Side-chain swaps in a minibinder against a DUF192 domain-containing protein

The target is a DUF192 domain-containing protein from Selenomonadaceae.

Target sequence: MEIKITTADTFFARFRGLMLRRHLPAGHGLLLTPCNSIHMCFMRFAIDAIFIDRNYRVLKIARNVKPWIGLAWCKDAWGVVEINAGEANTLQVGTTLKLSTGDVR

Starting binder sequence: NRREKIERALRLAEEIIEGLRRMGLSEEEARELEEMVEELRGRLEAGDMKFVEKTLRILEVAHREVRRAERAAQ

Co-folded model of the target and the binder:
Amino acid sequence: MEIKITTADTFFARFRGLMLRRHLPAGHGLLLTPCNSIHMCFMRFAIDAIFIDRNYRVLKIARNVKPWIGLAWCKDAWGVVEINAGEANTLQVGTTLKLSTGDVR
Amino acid sequence: NRREKIERALRLAEEIIEGLRRMGLSEEEARELEEMVEELRGRLEAGDMKFVEKTLRILEVAHREVRRAERAAQ
């Protein structure tokens, strides 16, 4: 599974996340790092949250995380990839994600 | 009670926006978040106590995060 990402690696970028967006293009995501938890405060749409380690191996998948009330956590995660709800439906824990980005880890 | 929790949630949402402004959120972005607070008010007033309590908890977490970030920037 390959995802085109933007990386949020500052407090403001991670906290803001996808707050101001009304939608996310198919196959695109936001990588929050370092990060092991998310909340859906000020979100407009549901997401799938993919918790990963430093090698992009999937540790946990929180599906259909809802605006305002959604909360997800993975203690050992180095980062979280947020994508449109439903786009992770065939993804499994243990898979290594392919992320297309210009950002340096 | 339910009304008190709704008012507290909305107050926290406003305080979060204020904190983000102090950290550089633009006026246009803040206006968009204020619109979302008005939408939230409607959802809270229509929602059951479970929705209100979950939303309040999330706003408390987010509020604490903003306050922490503000202290670190001083």

Every structure and every effect on binding described here comes from computation, with no experimental measurement behind it.

Swapping the binder's glutamate 32 to asparagine and valine 66 to isoleucine is predicted to boost binding. In helix 2, Asn32 keeps the contact with target Leu20 and adds a hydrogen bond to target Arg44, which loses its salt bridge to binder Glu39. In helix 3, the larger Ile66 reaches target Phe11 as well as Phe15. Either swap could be responsible, and both enter the parent sequence, on which subsequent variants are built.

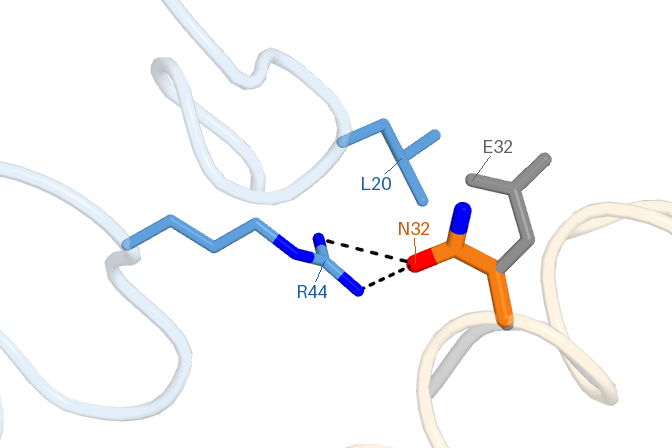
Glutamate 32 to asparagine beside target Leu20 and Arg44, with the old side chain gray, the new one orange and target residues blue. These views use one predicted model apiece and draw its polar contacts as dashes; the text counts only contacts that most of the models share.

Changing isoleucine 58 to alanine is predicted to boost binding. Ile58 rests against target His39, Ile69 and Leu71, whereas alanine keeps only Leu71. However, binder Leu59 and Ala62 now meet target Cys41, and binder Val61 meets target Leu71. The smaller residue probably lets helix 3 settle more snugly, although binder Glu65 loses its hydrogen bond to target His39. Ala58 joins the parent sequence.

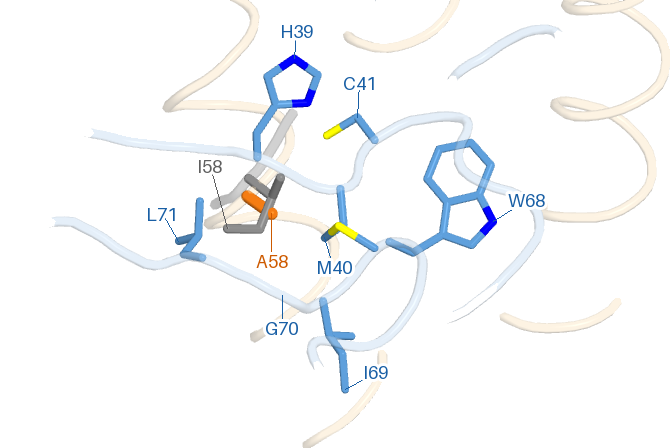
Isoleucine 58 to alanine, with target His39, Cys41, Ile69 and Leu71.

Methionine 36 to tyrosine with threonine 55 to lysine is predicted to diminish binding sharply, and the variant cannot be placed reliably on the target. Met36 in helix 2 normally lies against target Phe42, Met43, Arg44 and Trp68, while Thr55 only grazes Trp68 and Ile69. A rigid ring may not fit where flexible methionine does, though the lysine could also contribute.

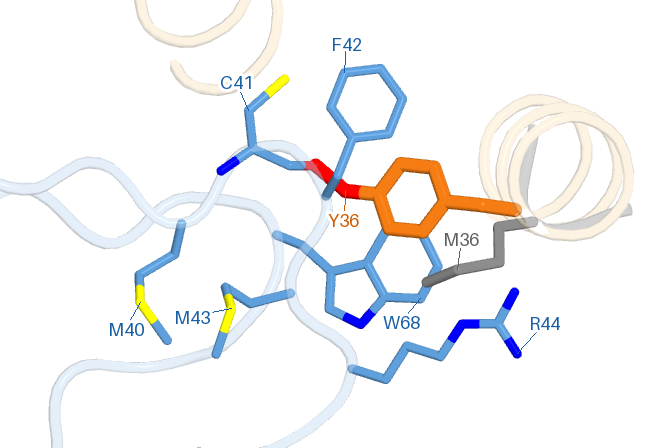
Methionine 36 to tyrosine, with target Phe42, Met43, Arg44 and Trp68.

With isoleucine 16 to leucine and glutamate 39 to aspartate, predicted binding is essentially unchanged. Leu16 in helix 1 retains target Phe15 and Phe42 and adds Cys41, which binder Ala62 no longer touches. Glu39 only brushes target Arg44, so shortening it plausibly costs little. The parent sequence stays.

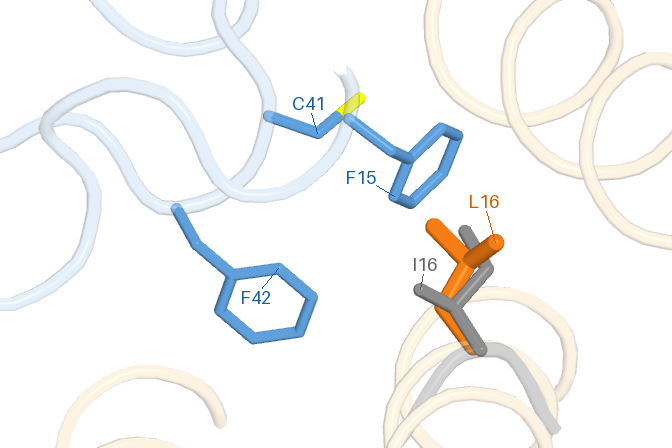
Isoleucine 16 to leucine, with target Phe15, Cys41 and Phe42.

The pairing of leucine 33 to methionine and glutamate 39 to phenylalanine is predicted to diminish binding. Met33 covers the same target residues as leucine, Leu20 and Phe42, while Phe39 finds no lasting partner. The contacts do not clearly explain the loss.

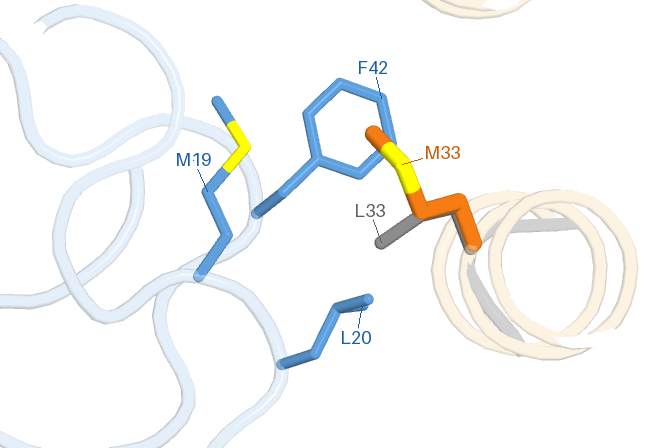
Leucine 33 to methionine, with target Met19, Leu20 and Phe42.

A variant combining leucine 20 to tyrosine, glycine 24 to lysine and methionine 36 to phenylalanine is predicted to diminish binding greatly, leaving its placement uncertain. In the parent sequence, binder Leu20 in helix 1 nestles against target Phe12, Phe15 and Met19, and the loop residue Gly24 skims Phe12. Rings at binder positions 20 and 36 may crowd two closely fitted sites, but no swap can be singled out.

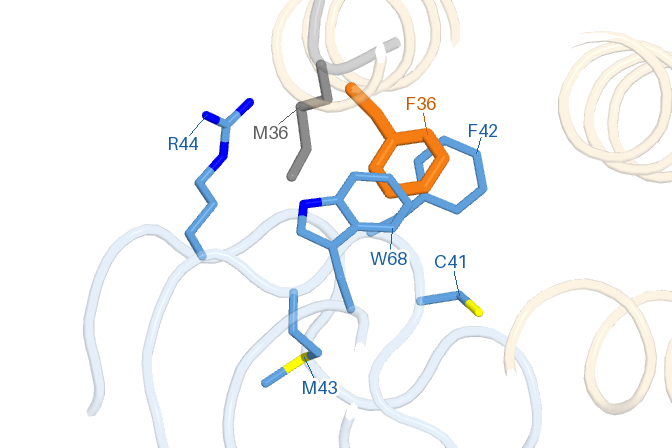
Methionine 36 to phenylalanine, with the variant overlaid on the earlier design's pose near target Phe42, Met43, Arg44 and Trp68.

Together, glutamate 29 to tryptophan, valine 37 to leucine and leucine 40 to valine are predicted to diminish binding severely. The original residues, all in helix 2, touch target Leu20, Phe42 and Trp68 respectively. Reshaping all three may spoil the fit of this helix, but no dependable arrangement emerges to show how.

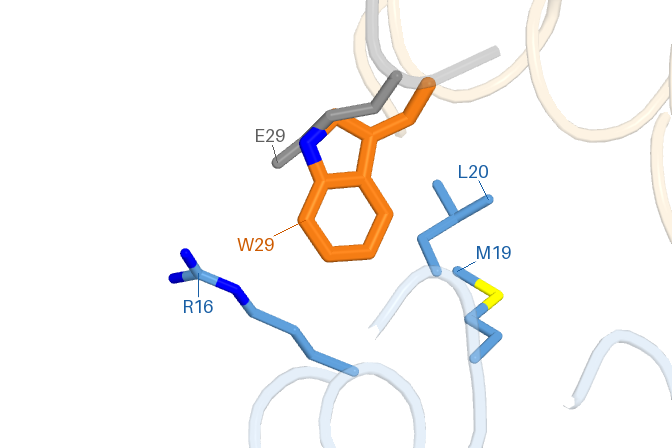
Glutamate 29 to tryptophan, with target Arg16, Met19 and Leu20.

Swapping leucine 20 to phenylalanine and leucine 40 to methionine is predicted to diminish binding greatly. Met40 still meets target Trp68. Phe20 keeps target Phe12 and Phe15 but trades Met19 for Phe11, and binder Ile16 and Ala62 both lose target Phe15. The ring may disturb its neighbours' packing, consistent with the earlier tyrosine variant, although neither ring is tested alone.

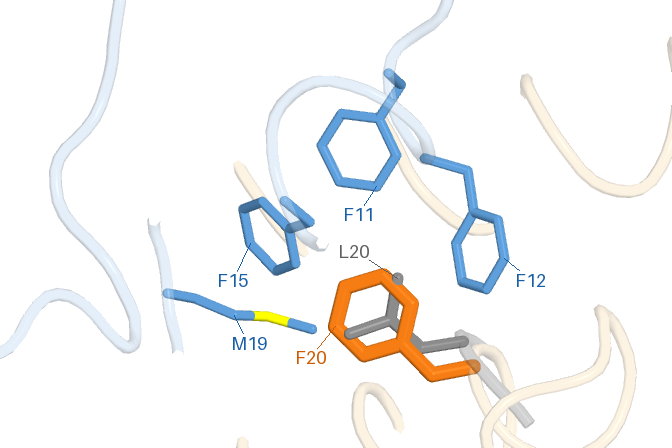
Leucine 20 to phenylalanine, with target Phe11, Phe12, Phe15 and Met19.

Leucine 33 to aspartate, arginine 43 to phenylalanine and alanine 62 to valine are jointly predicted to diminish binding steeply, with no trustworthy model of the complex. Aspartate brings a charge to the site facing target Leu20 and Phe42, and valine adds bulk where Ala62 sits against target Phe15, His39 and Cys41. Either seems a likelier cause than replacing Arg43, which hardly reaches target Trp68.

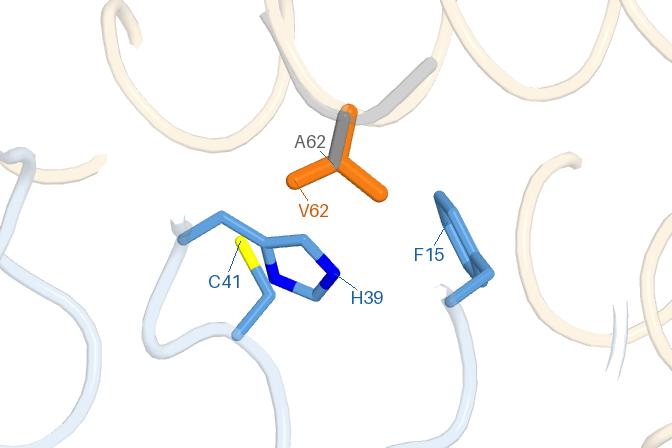
Alanine 62 to valine, with the variant overlaid on the earlier design's pose near target Phe15, His39 and Cys41.

On its own, leucine 59 to alanine is predicted to diminish binding. Leucine presses against target Cys41, which alanine scarcely reaches. Unlike neighbouring position 58, this site appears to need a larger hydrophobic side chain.

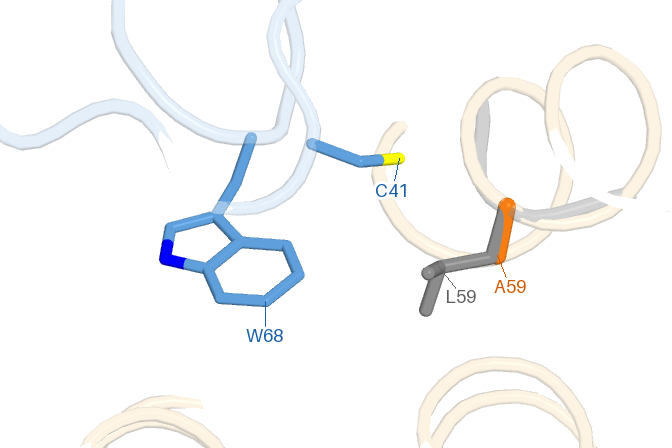
Leucine 59 to alanine, with target Cys41 and Trp68.

Introducing glutamate 29 to lysine and methionine 36 to glutamine is predicted to diminish binding. Lys29 keeps target Leu20 but puts a positive charge near target Arg16. Gln36 hydrogen-bonds to the backbone of target Phe42 and still touches Arg44, yet gives up Met43 and Trp68. Charge repulsion and lost hydrophobic packing are both plausible causes.

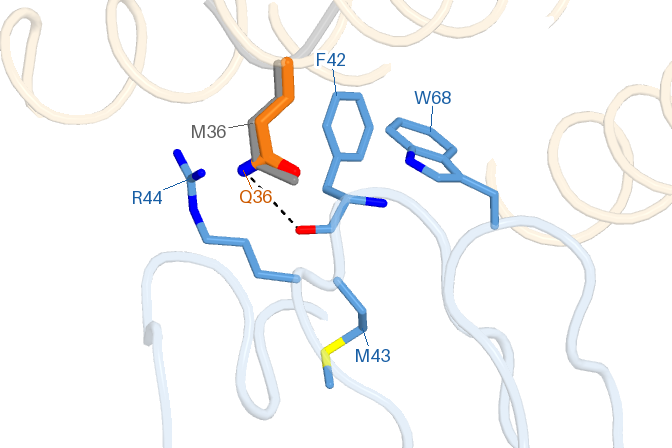
Methionine 36 to glutamine, with target Phe42, Met43, Arg44 and Trp68.

The single swap of leucine 33 to glutamate is predicted to diminish binding strongly. Glu33 keeps target Leu20 and Phe42, adds Met19 and even forms a salt bridge with Arg44. The likely cost is stripping water from a carboxylate among nonpolar side chains, which the salt bridge may not repay.

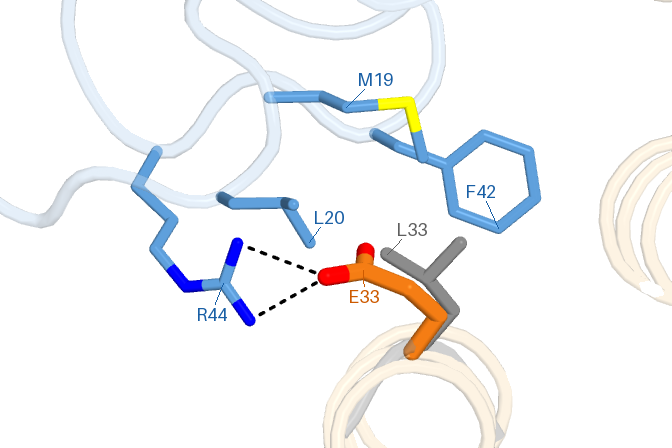
Leucine 33 to glutamate, with target Met19, Leu20, Phe42 and Arg44.

Isoleucine 17 to methionine alongside lysine 54 to arginine is predicted to diminish binding greatly. Arg54 touches target Ile69 just as lysine does, but Met17 largely withdraws from target Phe42, and binder Leu20 and Leu25 lose target Phe12. This suggests a poorer seating of helix 1, though the swaps are not separated.

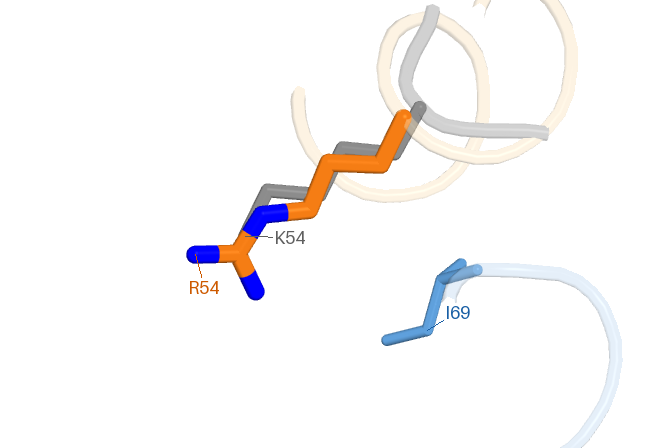
Lysine 54 to arginine, with target Ile69.

For glutamate 39 to tyrosine with alanine 69 to threonine, binding is predicted to diminish sharply. Tyr39 grazes target Trp68 instead of Arg44, and Thr69, late in helix 3, keeps alanine's contact with target Phe11. Such modest contact changes leave the size of the drop unexplained.

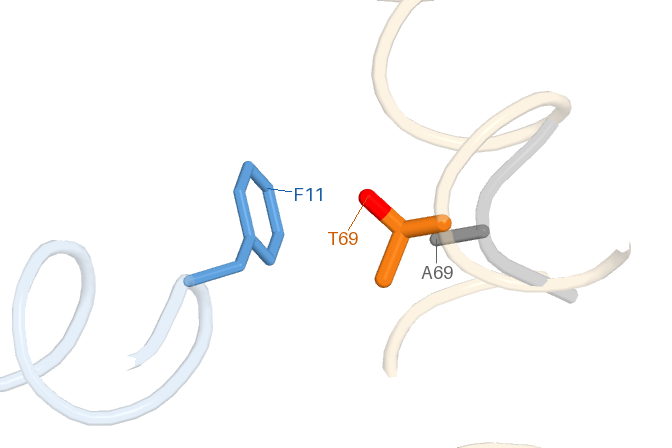
Alanine 69 to threonine, with target Phe11.

Alanine 13 to valine alone is predicted to diminish binding greatly. Alanine in helix 1 only just reaches target Phe42, whereas valine lies against both Phe42 and Trp68. Meanwhile, binder Ile16 and Val37 lose target Phe42, and binder Ala62 loses target His39. The branched side chain seems to act as a wedge, displacing more useful packing than it supplies.

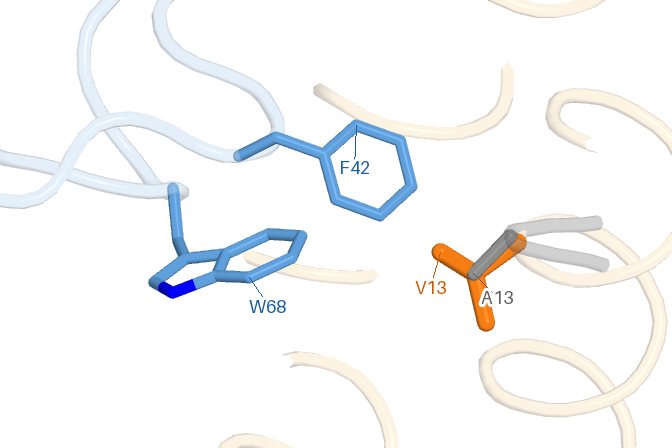
Alanine 13 to valine, with target Phe42 and Trp68.

Combining asparagine 32 to isoleucine, leucine 33 to glutamate and arginine 43 to leucine is predicted to diminish binding. Ile32 keeps target Leu20 but cannot hydrogen-bond to Arg44, and binder position 43 remains marginal to target Trp68. Glu33 again lies among target Met19, Leu20 and Phe42, now without a salt bridge. The loss is milder than with Glu33 alone, so the other swaps may compensate, though the contacts do not show how.

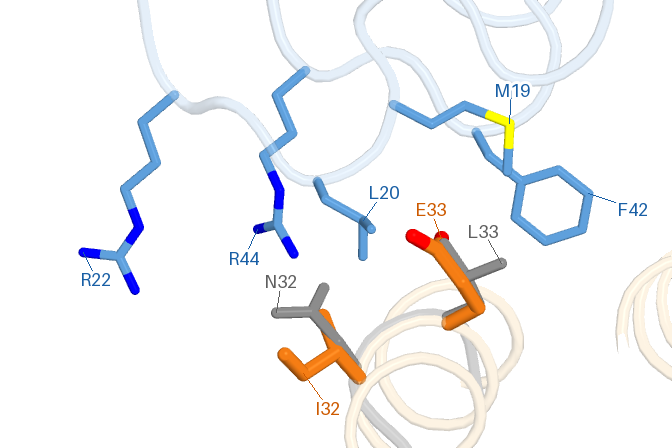
Leucine 33 to glutamate and asparagine 32 to isoleucine, with target Met19, Leu20, Arg22, Phe42 and Arg44.

Leucine 25 to glutamine, aspartate 48 to serine and leucine 59 to isoleucine are together predicted to boost binding. In the binder's loops, Gln25 preserves the contact with target Phe12, and position 48 stays clear of the target. Ile59 keeps target Cys41 and adds Trp68, while binder Met36 loses target Met43 and binder Ala62 loses target Cys41. The wider reach of Ile59 may help, but its share cannot be isolated. All three swaps are kept.

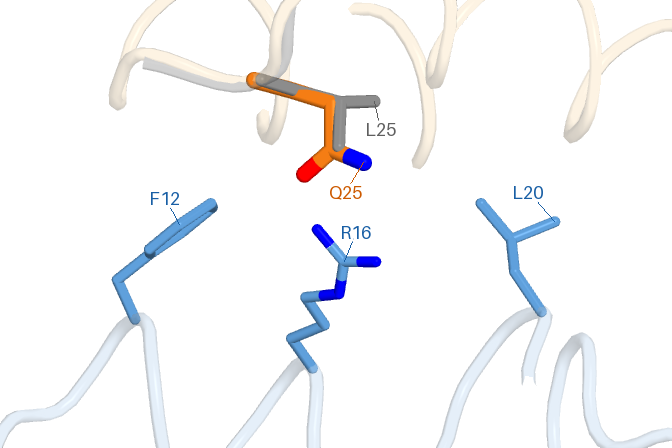
Leucine 25 to glutamine, with target Phe12, Arg16 and Leu20.

This variant is the best overall, carrying Gln25, Asn32, Ser48, Ala58, Ile59 and Ile66. Its interface is modelled with confidence, and it is predicted to bind far better than the starting design.

Final binder sequence: NRREKIERALRLAEEIIEGLRRMGQSEEEARNLEEMVEELRGRLEAGSMKFVEKTLRAIEVAHREIRRAERAAQ

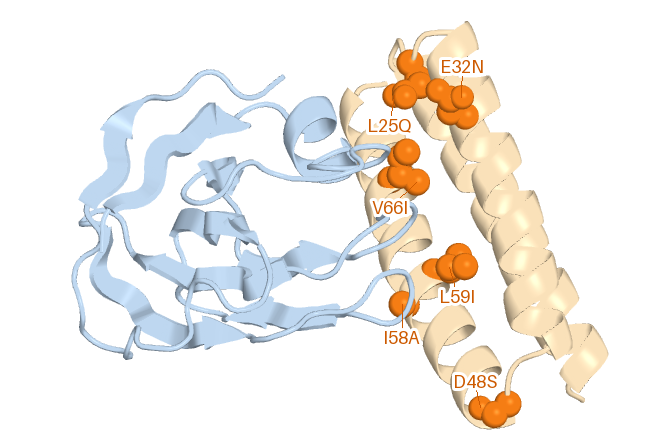
The final complex, with the target pale blue, the binder pale orange and side chains that differ from the start as orange spheres.

The predictions favor a closely fitted, largely aliphatic face against this target's aromatic surface. Binder Ile16, Leu20, Met23, Ile66 and Ala69 cover the target helix bearing Phe11, Phe12 and Phe15. Binder Ile16, Ile17, Leu33, Met36 and Val37 surround target Phe42, while binder Met36, Leu40 and Ile59 meet target Trp68. Binder Phe51, Lys54, Ala58 and Val61 line target Ile69 and Leu71.

Single swaps give the clearest guidance: keep binder positions 13 and 58 small, position 59 larger and hydrophobic, and position 33 free of negative charge. Combined swaps more tentatively favor leucine at 20, isoleucine at 17, methionine at 36 and alanine at 62 and 69. Polar residues suit the rim, including Gln25, Asn32 and Glu29, which pairs with target Arg16 in the final model. The predictions discourage aromatic rings at binder positions 20, 36 and 39, a positive charge beside target Arg16, and extra bulk that gains a contact at its neighbours' expense.